Shaping a nanobody against a bacterial antitoxin

A tryptophan, with its broad two-ring side chain, marks the site studied here on an antitoxin from the FCB group of bacteria. The binder is a nanobody (VHH) of 125 residues. All structures are model-generated, and all binding effects are predicted by scoring those interfaces rather than measured.

Target sequence: MTWTDHIIADPGTLGGKPVVKGTRLAVDFLLGLLAEGWTREQLRQEYPQLTEDALRAVFAYAAEVLHDQTLLPVRPGVA

Starting nanobody: QVQLQESGGGLVQAGGSLRLSCAASGGSGVLATMGWFRQAPGKEREFVAASRRLYGSTYYADSVRGRFTISRDNAKNTVYLEMNSLKPEDTAVYYCAAERYDDNDYLLESNVDFWGQGTQVTVSS

The two are predicted to dock like this:
């Protein structure tokens, strides 16, 4: 399974930010709830349209985004 | 079904302050954006302020910027509006509004999923 099956960005949906396909669930919003300490179970209960595969795709997408960002210069050393 | 309950409205003299509260209850409870609209007699309902859960962003209508402060307590599902330096033109029914899903737009009226019943704010000269 690849995240491309579950995550889309469509200009007509939530201003074009990445969402779970077929939903209004933005990737950054879901990650924000997880950062607040929400569990996967709480997310799935709150959003029944969020399948386990879709949630895994959210993480896979985020990992790919971070991979591309690591190609940018990282400040060497401190300060 | 989410229900929004406003409180804190009332009568105040120009230059005074009021604090509005809006608590959400009933239903799942996650509200991506909460905020306030107001409607003065004979006017269209207008946006006042919004507090977005993601990033903690806040947004204000130009007419209230610098005088009103919005905040929210996610644990209580409650949004607050601190209204200072009140003017007679702030007289209106203030409506709590909420969106269930996060988007890049501020609390657009057409995207509001839940409305409160409104609380009257009257500013006397």
């Amino acid at each position: 399974m690849t995240w491309t099956d579950h995550i889309i960005a469509d200009p007509g949906t939530l201003g074009g930010k990445p969402v779970v396909k077929g939903t209004r669930l933005a990737v950054d919003f879901l990650l924000g709830l997880l950062a607040e300490g929400w569990t996967r179970e709480q997310l799935r209960q709150e959003y029944p349209q969020l399948t386990e595969d879709a949630l895994r795709a959210v993480f896979a997408y985020a990992a790919e985004v971070l991979h591309d960002q690591t190609l940018l210069p990282v400040r060497p050393g401190v300060a | 079904q989410v229900q929004l309950q406003e409180s804190g409205g009332g009568l105040v003299q120009a230059g005074g302050s009021l604090r509005l509260s809006c608590a959400a209850s009933g239903g799942s409870g996650v509200l991506a954006t909460m905020g306030w609209f107001r409607q003065a007699p004979g006017k269209e309902r207008e946006f006042v302020a919004a507090s977005r859960r993601l990033y903690g962003s806040t947004y204000y209508a130009d007419s209230v910027r610098g005088r009103f402060t919005i905040s929210r307590d996610n644990a209580k599902n409650t949004v607050y509006l601190e209204m200072n330096s009140l003017k007679p033109e702030d007289t209106a029914v203030y409506y709590c509004a909420a969106e269930r899903y996060d988007d890049n737009d501020y609390l657009l009226e057409s995207n509001v999923d839940f409305w409160g019943q409104g609380t009257q704010v009257t500013v006397s000269s």

Numbering runs sequentially along each chain, with no antibody scheme. At the start, binder V30 in CDR1, the first binding loop, lies against that tryptophan, target W38. In CDR2, binder R53 pairs with target E36. In CDR3, binder R100 pairs with target E46, and binder Y101 rests on target R24, L25 and Y47. Every replacement is made in the binder, on the current lead, meaning the best design so far.

1. Problem: What does V to F at position 30 do? Solution: Predicted binding is improved, and this variant becomes the current lead. The phenylalanine keeps valine's packing against target F29, W38 and E46 and its backbone hydrogen bond to E46, and also reaches target L33. The larger ring probably fills this mostly hydrophobic patch better. Nearby, binder L54 shifts from target D28 to G32, L33 and E36, while binder S28 loses its hydrogen bond to target E46 and binder R53 leaves target L33.

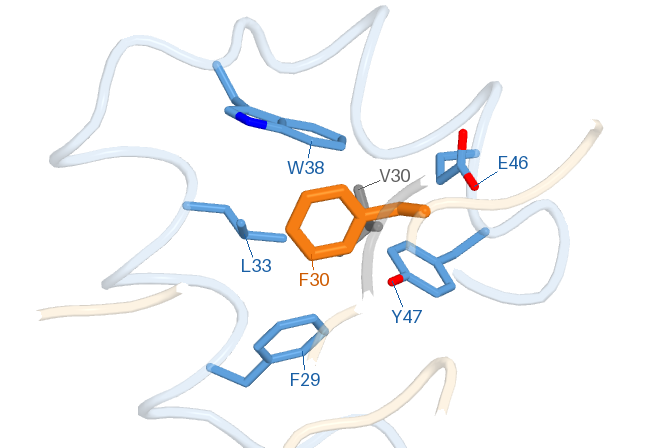
V to F at position 30, with the old side chain gray, the new one orange, and target F29, L33, W38, E46 and Y47 blue. The close-ups each come from a single predicted structure, whose polar contacts are dashed; the discussion ignores those that don't recur across predictions.

2. Problem: What follows from G to H at position 29, N to Q at 104 and N to D at 111? Solution: Predicted binding is essentially unchanged, so the current lead stays. Binder position 29 still only grazes target E46, and binder Q104 just brushes target L14. Binder position 111 trades a backbone hydrogen bond to target R24 for packing against it.

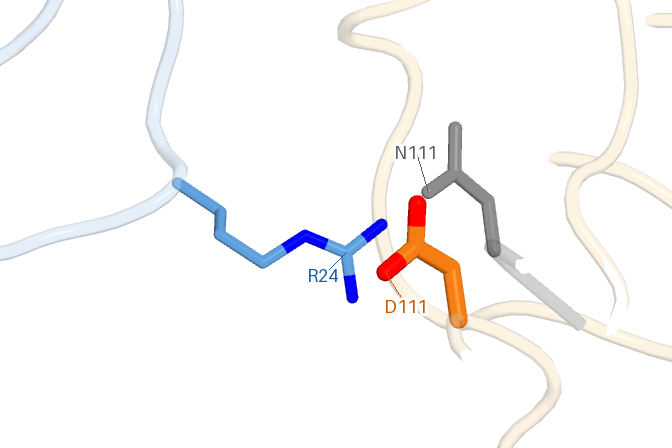
N to D at position 111, beside target R24.

3. Problem: How does the design fare with F to T at position 30, R to S at 100 and N to Q at 111? Solution: Predicted binding is greatly reduced, and the variant is dropped. It cannot be placed reliably on the target, so its contacts are unknown. The replacements remove both the ring on the hydrophobic patch and the charge paired with target E46, and either loss could matter.

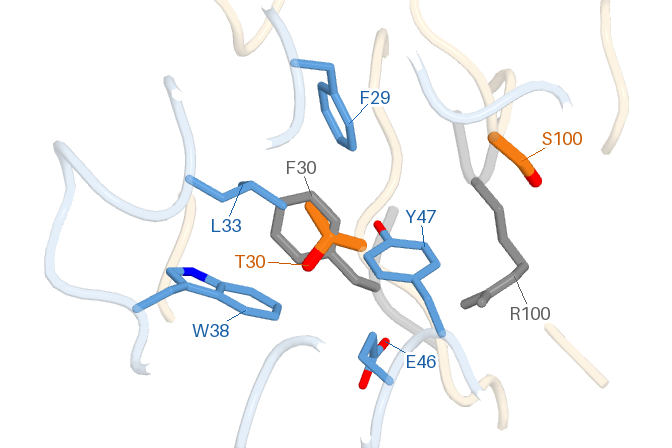
F to T at position 30 and R to S at 100, with target F29, L33, W38, E46 and Y47.

4. Problem: What about A to V at position 32, R to S at 100 and Y to H at 101? Solution: The set greatly reduces predicted binding and is not kept. No trustworthy complex emerges. In the current lead, binder A32 touches target F29, binder R100 holds target E46 and Y47, and binder Y101 hydrogen-bonds to target Q49. All are disturbed together, so the cause is unresolved.

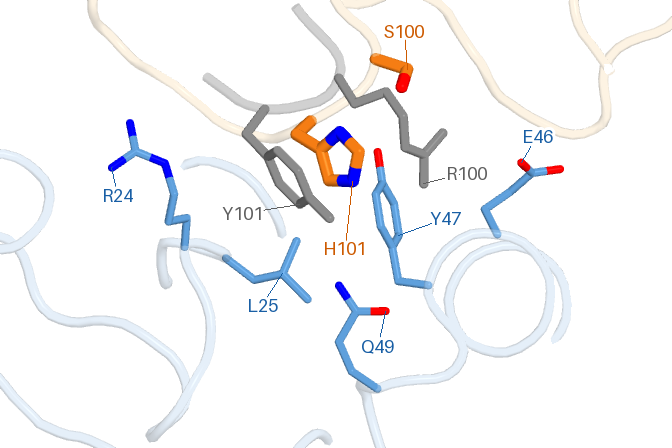
Y to H at position 101 and R to S at 100, with target R24, L25, E46, Y47 and Q49.

5. Problem: What comes of Y to M at position 55, E to Y at 99 and N to Y at 111? Solution: Predicted binding stays about level, and the current lead remains. Binder position 55 loses only a faint touch on target G32. Binder Y99 gives up the salt bridge to target R24, while binder Y111 keeps the backbone hydrogen bond to that arginine and adds packing on target L14. Gain and loss may cancel, or both may be minor.

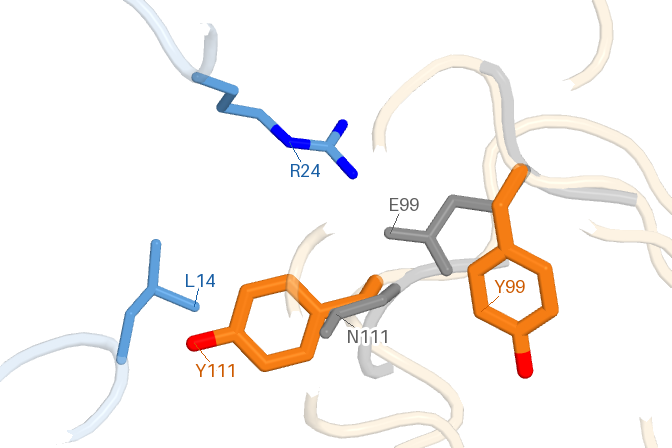
N to Y at position 111 and E to Y at 99, near target L14 and R24.

6. Problem: What is the effect of D to P at position 105? Solution: There is no clear change in predicted binding, and the variant is set aside. The aspartate has no lasting target contact, and the proline only skims target L14. Although neighbouring contacts shift, this part of CDR3 appears to tolerate a stiffer, uncharged residue.

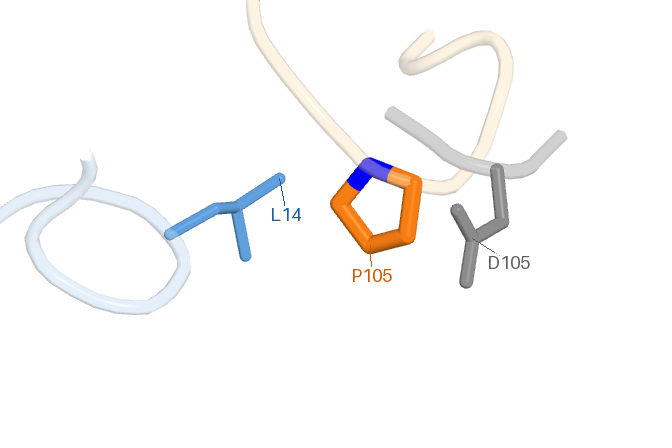
D to P at position 105, near target L14.

7. Problem: How do L to F at position 54, Y to W at 101 and D to E at 113 compare with the current lead? Solution: They reduce predicted binding and are discarded. Binder F54 meets the same target residues as leucine. Binder W101 keeps tyrosine's packing but lacks its hydrogen bond to target Q49, and binder E113 loses the salt bridge to target R24. Binder F30 also slides from target F29 toward L43 and Y47, losing its backbone hydrogen bond. The added bulk may unsettle the fit.

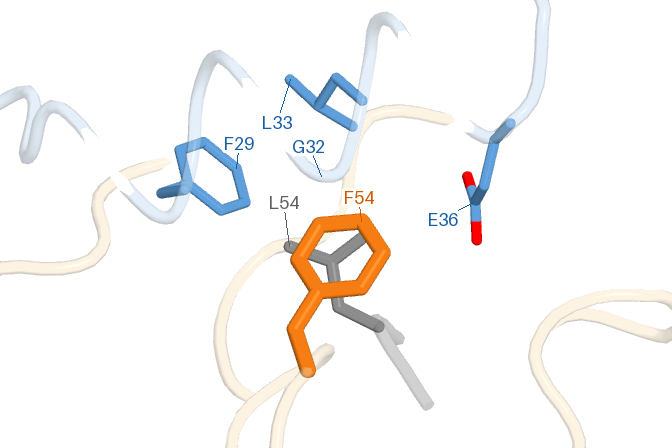
L to F at position 54, with target F29, G32, L33 and E36.

8. Problem: What happens with F to L at position 30, L to I at 54 and Y to K at 101? Solution: Predicted binding is sharply reduced, leaving the current lead in place. The modelled placement is too uncertain to interpret. Plausible causes include the loss of aromatic rings and a new positive charge near target R24.

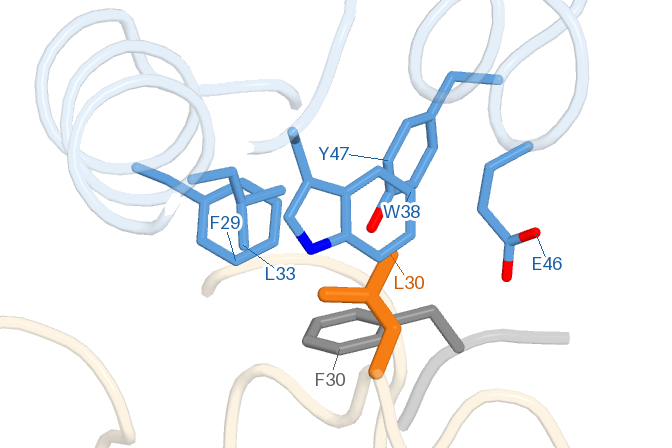
F to L at position 30, with target F29, L33, W38, E46 and Y47.

9. Problem: Where do R to L at position 53, Y to H at 55 and D to P at 103 take the design? Solution: Predicted binding is much reduced, and none is kept. The variant finds no dependable orientation. Its new side chains cannot form the salt bridges from binder R53 to target E36 and from binder D103 to target R24, and proline may also reshape CDR3.

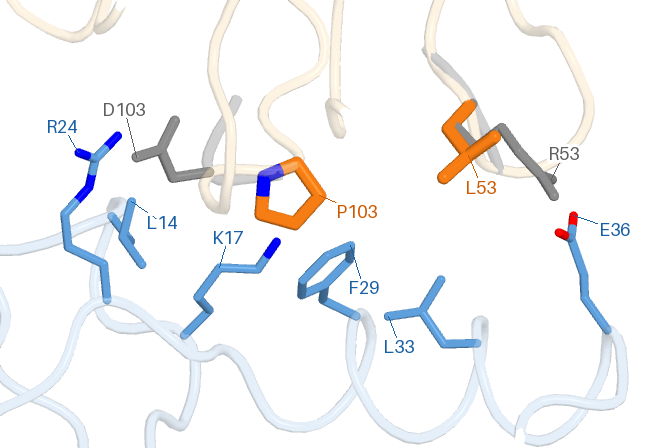
D to P at position 103 and R to L at 53, laid onto the earlier design's pose, with target L14, K17, R24, F29, L33 and E36.

10. Problem: What results from R to Y at position 53, N to Q at 104 and D to P at 105? Solution: Predicted binding is improved, and all three enter the current lead. Binder Y53 exchanges the salt bridge with target E36 for packing on target L33 and E36 and a hydrogen bond to target W38, while binder L54 leaves E36. Binder Q104 only brushes target L14, and binder P105 has no steady partner. A ring with a polar tip may suit this mixed surface, but that replacement is not tested alone.

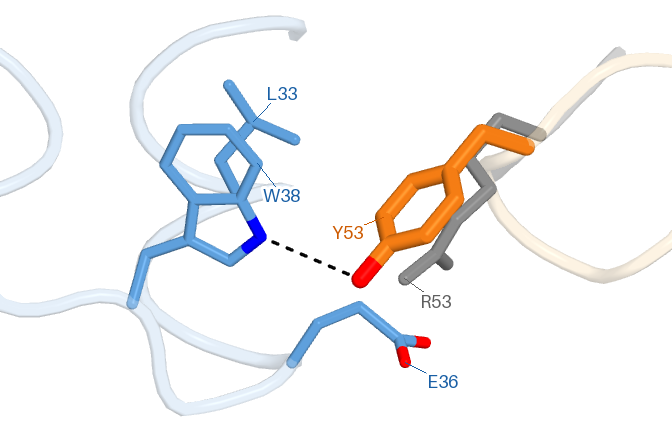
R to Y at position 53, with target L33, E36 and W38.

11. Problem: What does F to I at position 30 do? Solution: It greatly reduces predicted binding, so phenylalanine stays. Isoleucine still touches target L33 and W38 and keeps the backbone hydrogen bond, but no longer packs against target F29 or E46. Hydrophobicity alone seems insufficient, as a branched side chain does not span the patch like the flat ring.

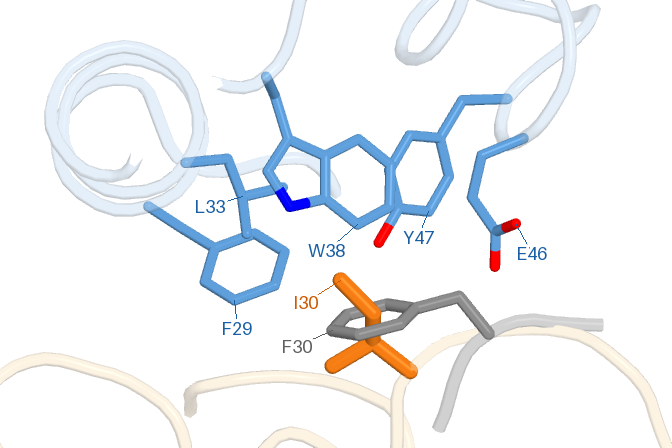
F to I at position 30, with target F29, L33, W38, E46 and Y47.

12. Problem: How does the design respond to G to H at position 29, E to D at 99 and N to D at 111? Solution: With predicted binding improved, this variant becomes the current lead. Binder H29 hydrogen-bonds to target E46, which glycine hardly reached. Binder D99 keeps the salt bridge to target R24, and binder D111 gains one as binder D113 loses its own. Binder Y53 loses its hydrogen bond to target W38. Two of these replacements also appear in variant 2, which shows no gain, so the difference may lie in position 99 or the altered background.

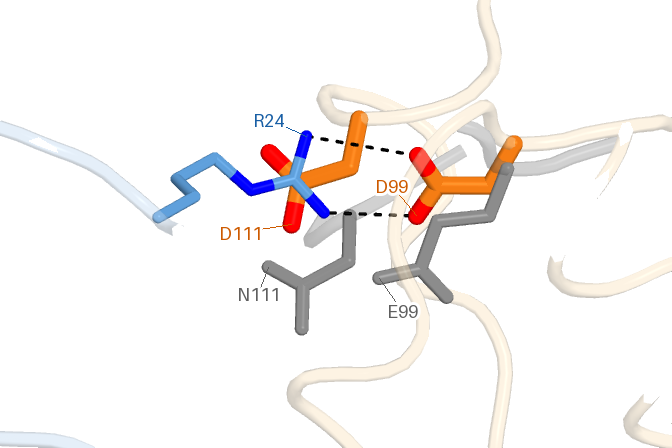
N to D at position 111 and E to D at 99, around target R24.

13. Problem: What follows from Y to G at position 101? Solution: Predicted binding is greatly reduced, and tyrosine is retained. Glycine scarcely reaches target R24 and loses both the packing on target L25 and Y47 and the hydrogen bond to target Q49. Contacts in all three binder loops also lapse, suggesting that the tyrosine helps seat the whole nanobody.

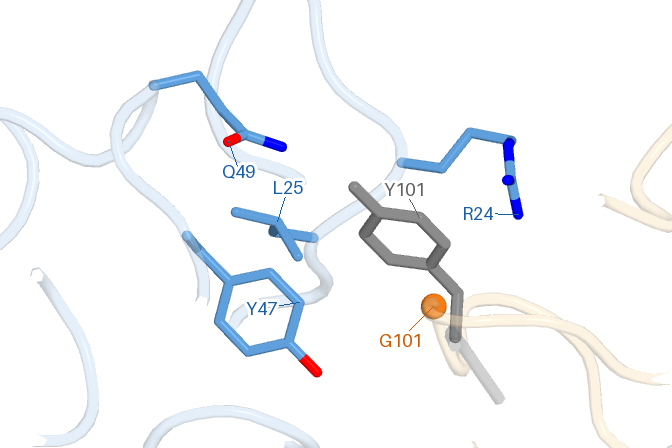
Y to G at position 101, with target R24, L25, Y47 and Q49.

14. Problem: What about D to Y at position 102? Solution: Predicted binding is reduced, so aspartate stays. Both side chains lie against target F29, and the contacts do not explain the difference.

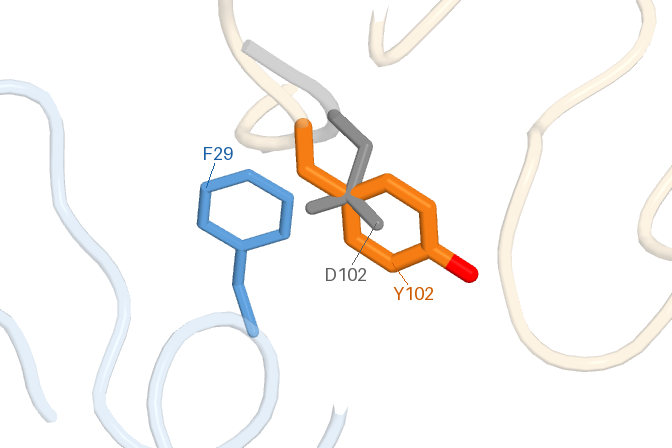
D to Y at position 102, beside target F29.

15. Problem: How does Y to P at position 101 fare? Solution: The replacement sharply reduces predicted binding and is dropped. No reliable arrangement of the complex is found. Proline offers neither an aromatic face for target R24, L25 and Y47 nor a hydroxyl for target Q49, and it may distort the loop.

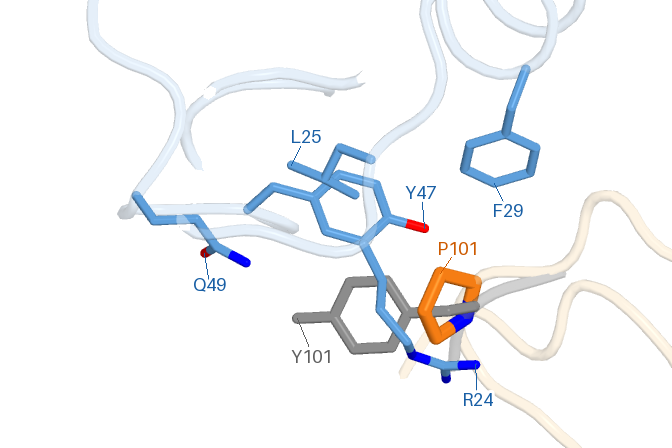
Y to P at position 101, with target R24, L25, F29, Y47 and Q49.

16. Problem: What comes of Y to R at position 53, D to N at 103 and D to G at 111? Solution: Predicted binding is much reduced, and the current lead holds. Binder R53 regains its salt bridge to target E36, but binder N103 and G111 lose those to target R24, and binder H29 loses its hydrogen bond. Although binder D113 pairs with R24 again, the smaller supply of negative charge may contribute. The separate effects are unknown.

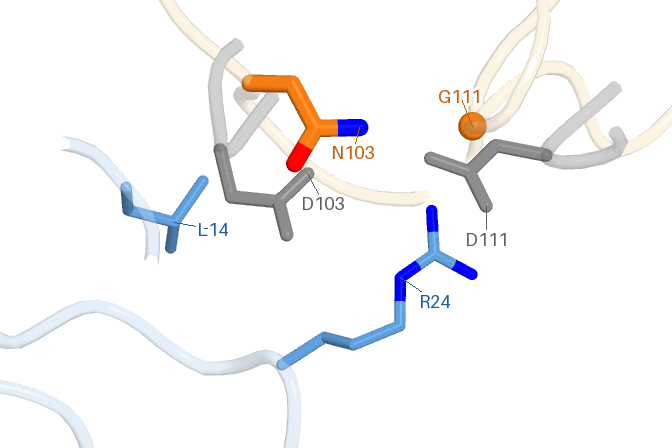
D to N at position 103 and D to G at 111, with target L14 and R24.

17. Problem: What happens with F to Y at position 30, Y to F at 53 and D to F at 103? Solution: This combination reduces predicted binding and is not carried forward. Binder Y30 keeps phenylalanine's contacts, while binder F53 lets go of target E36. Binder F103 packs against target T13, L14 and V19 and makes a backbone hydrogen bond to target K17, but forfeits the salt bridge to target R24. The new contacts apparently fail to offset the losses.

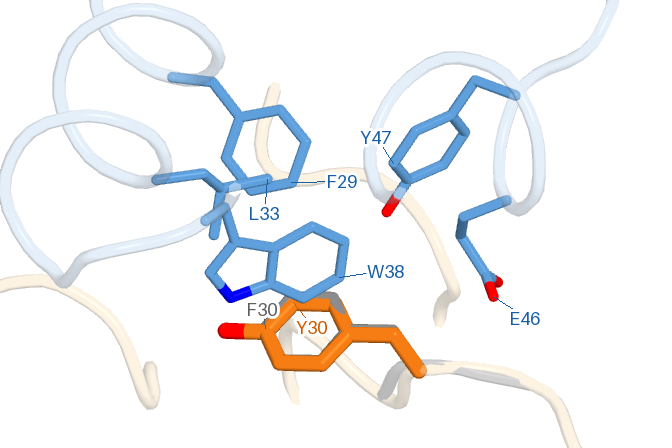
F to Y at position 30, with target F29, L33, W38, E46 and Y47.

18. Problem: What is the effect of D to S at position 111? Solution: Predicted binding is about the same, and the current lead is kept. Serine loses the salt bridge and only grazes target R24. That bridge therefore seems dispensable, perhaps because binder D99 and D103 still pair with the arginine.

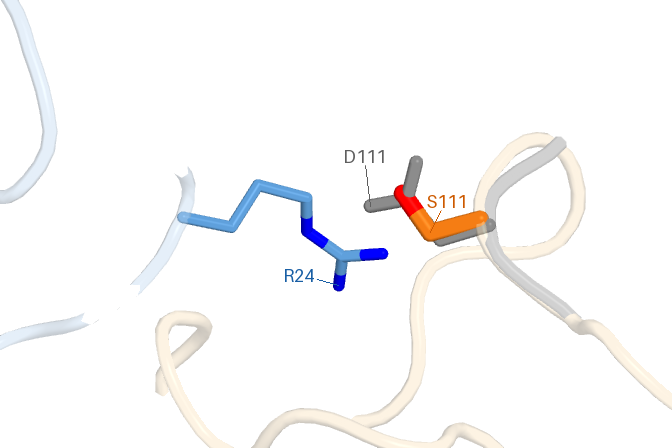
D to S at position 111, beside target R24.

The best design overall is variant 12, which also carries the replacements of variants 1 and 10. Its predicted binding is greatly improved over the start, and its interface is modelled with moderate confidence.

Final nanobody: QVQLQESGGGLVQAGGSLRLSCAASGGSHFLATMGWFRQAPGKEREFVAASRYLYGSTYYADSVRGRFTISRDNAKNTVYLEMNSLKPEDTAVYYCAADRYDDQPYLLESDVDFWGQGTQVTVSS

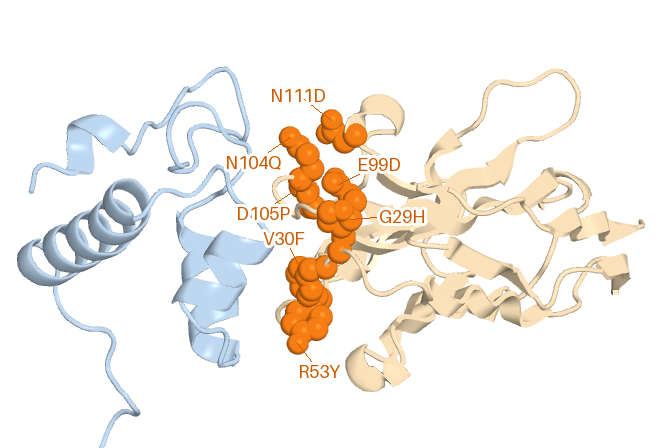
The whole final complex, with the target pale blue, the binder pale orange and the side chains that differ from the start as orange spheres.

The predictions favor two aromatic anchors above all, each supported by single replacements. Binder position 30 does best with phenylalanine, spanning target F29, L33, W38 and E46. Binder position 101 does best with tyrosine, which lies on target R24, L25 and Y47 and hydrogen-bonds to target Q49.

The supporting positions are less certain, because they change in groups. The favored binder places acidic side chains at 99 and 103 around target R24, offers arginine at 100 and histidine at 29 to target E46, and sets tyrosine at 53 and leucine at 54 against the target helix bearing L33 and E36. Binder positions 105 and 111 appear more forgiving.

The predictions argue against valine or isoleucine at binder position 30, glycine or proline at 101, and tyrosine at 102. They also suggest caution in removing the charge at binder position 100 or 103, since every variant that does so has reduced predicted binding.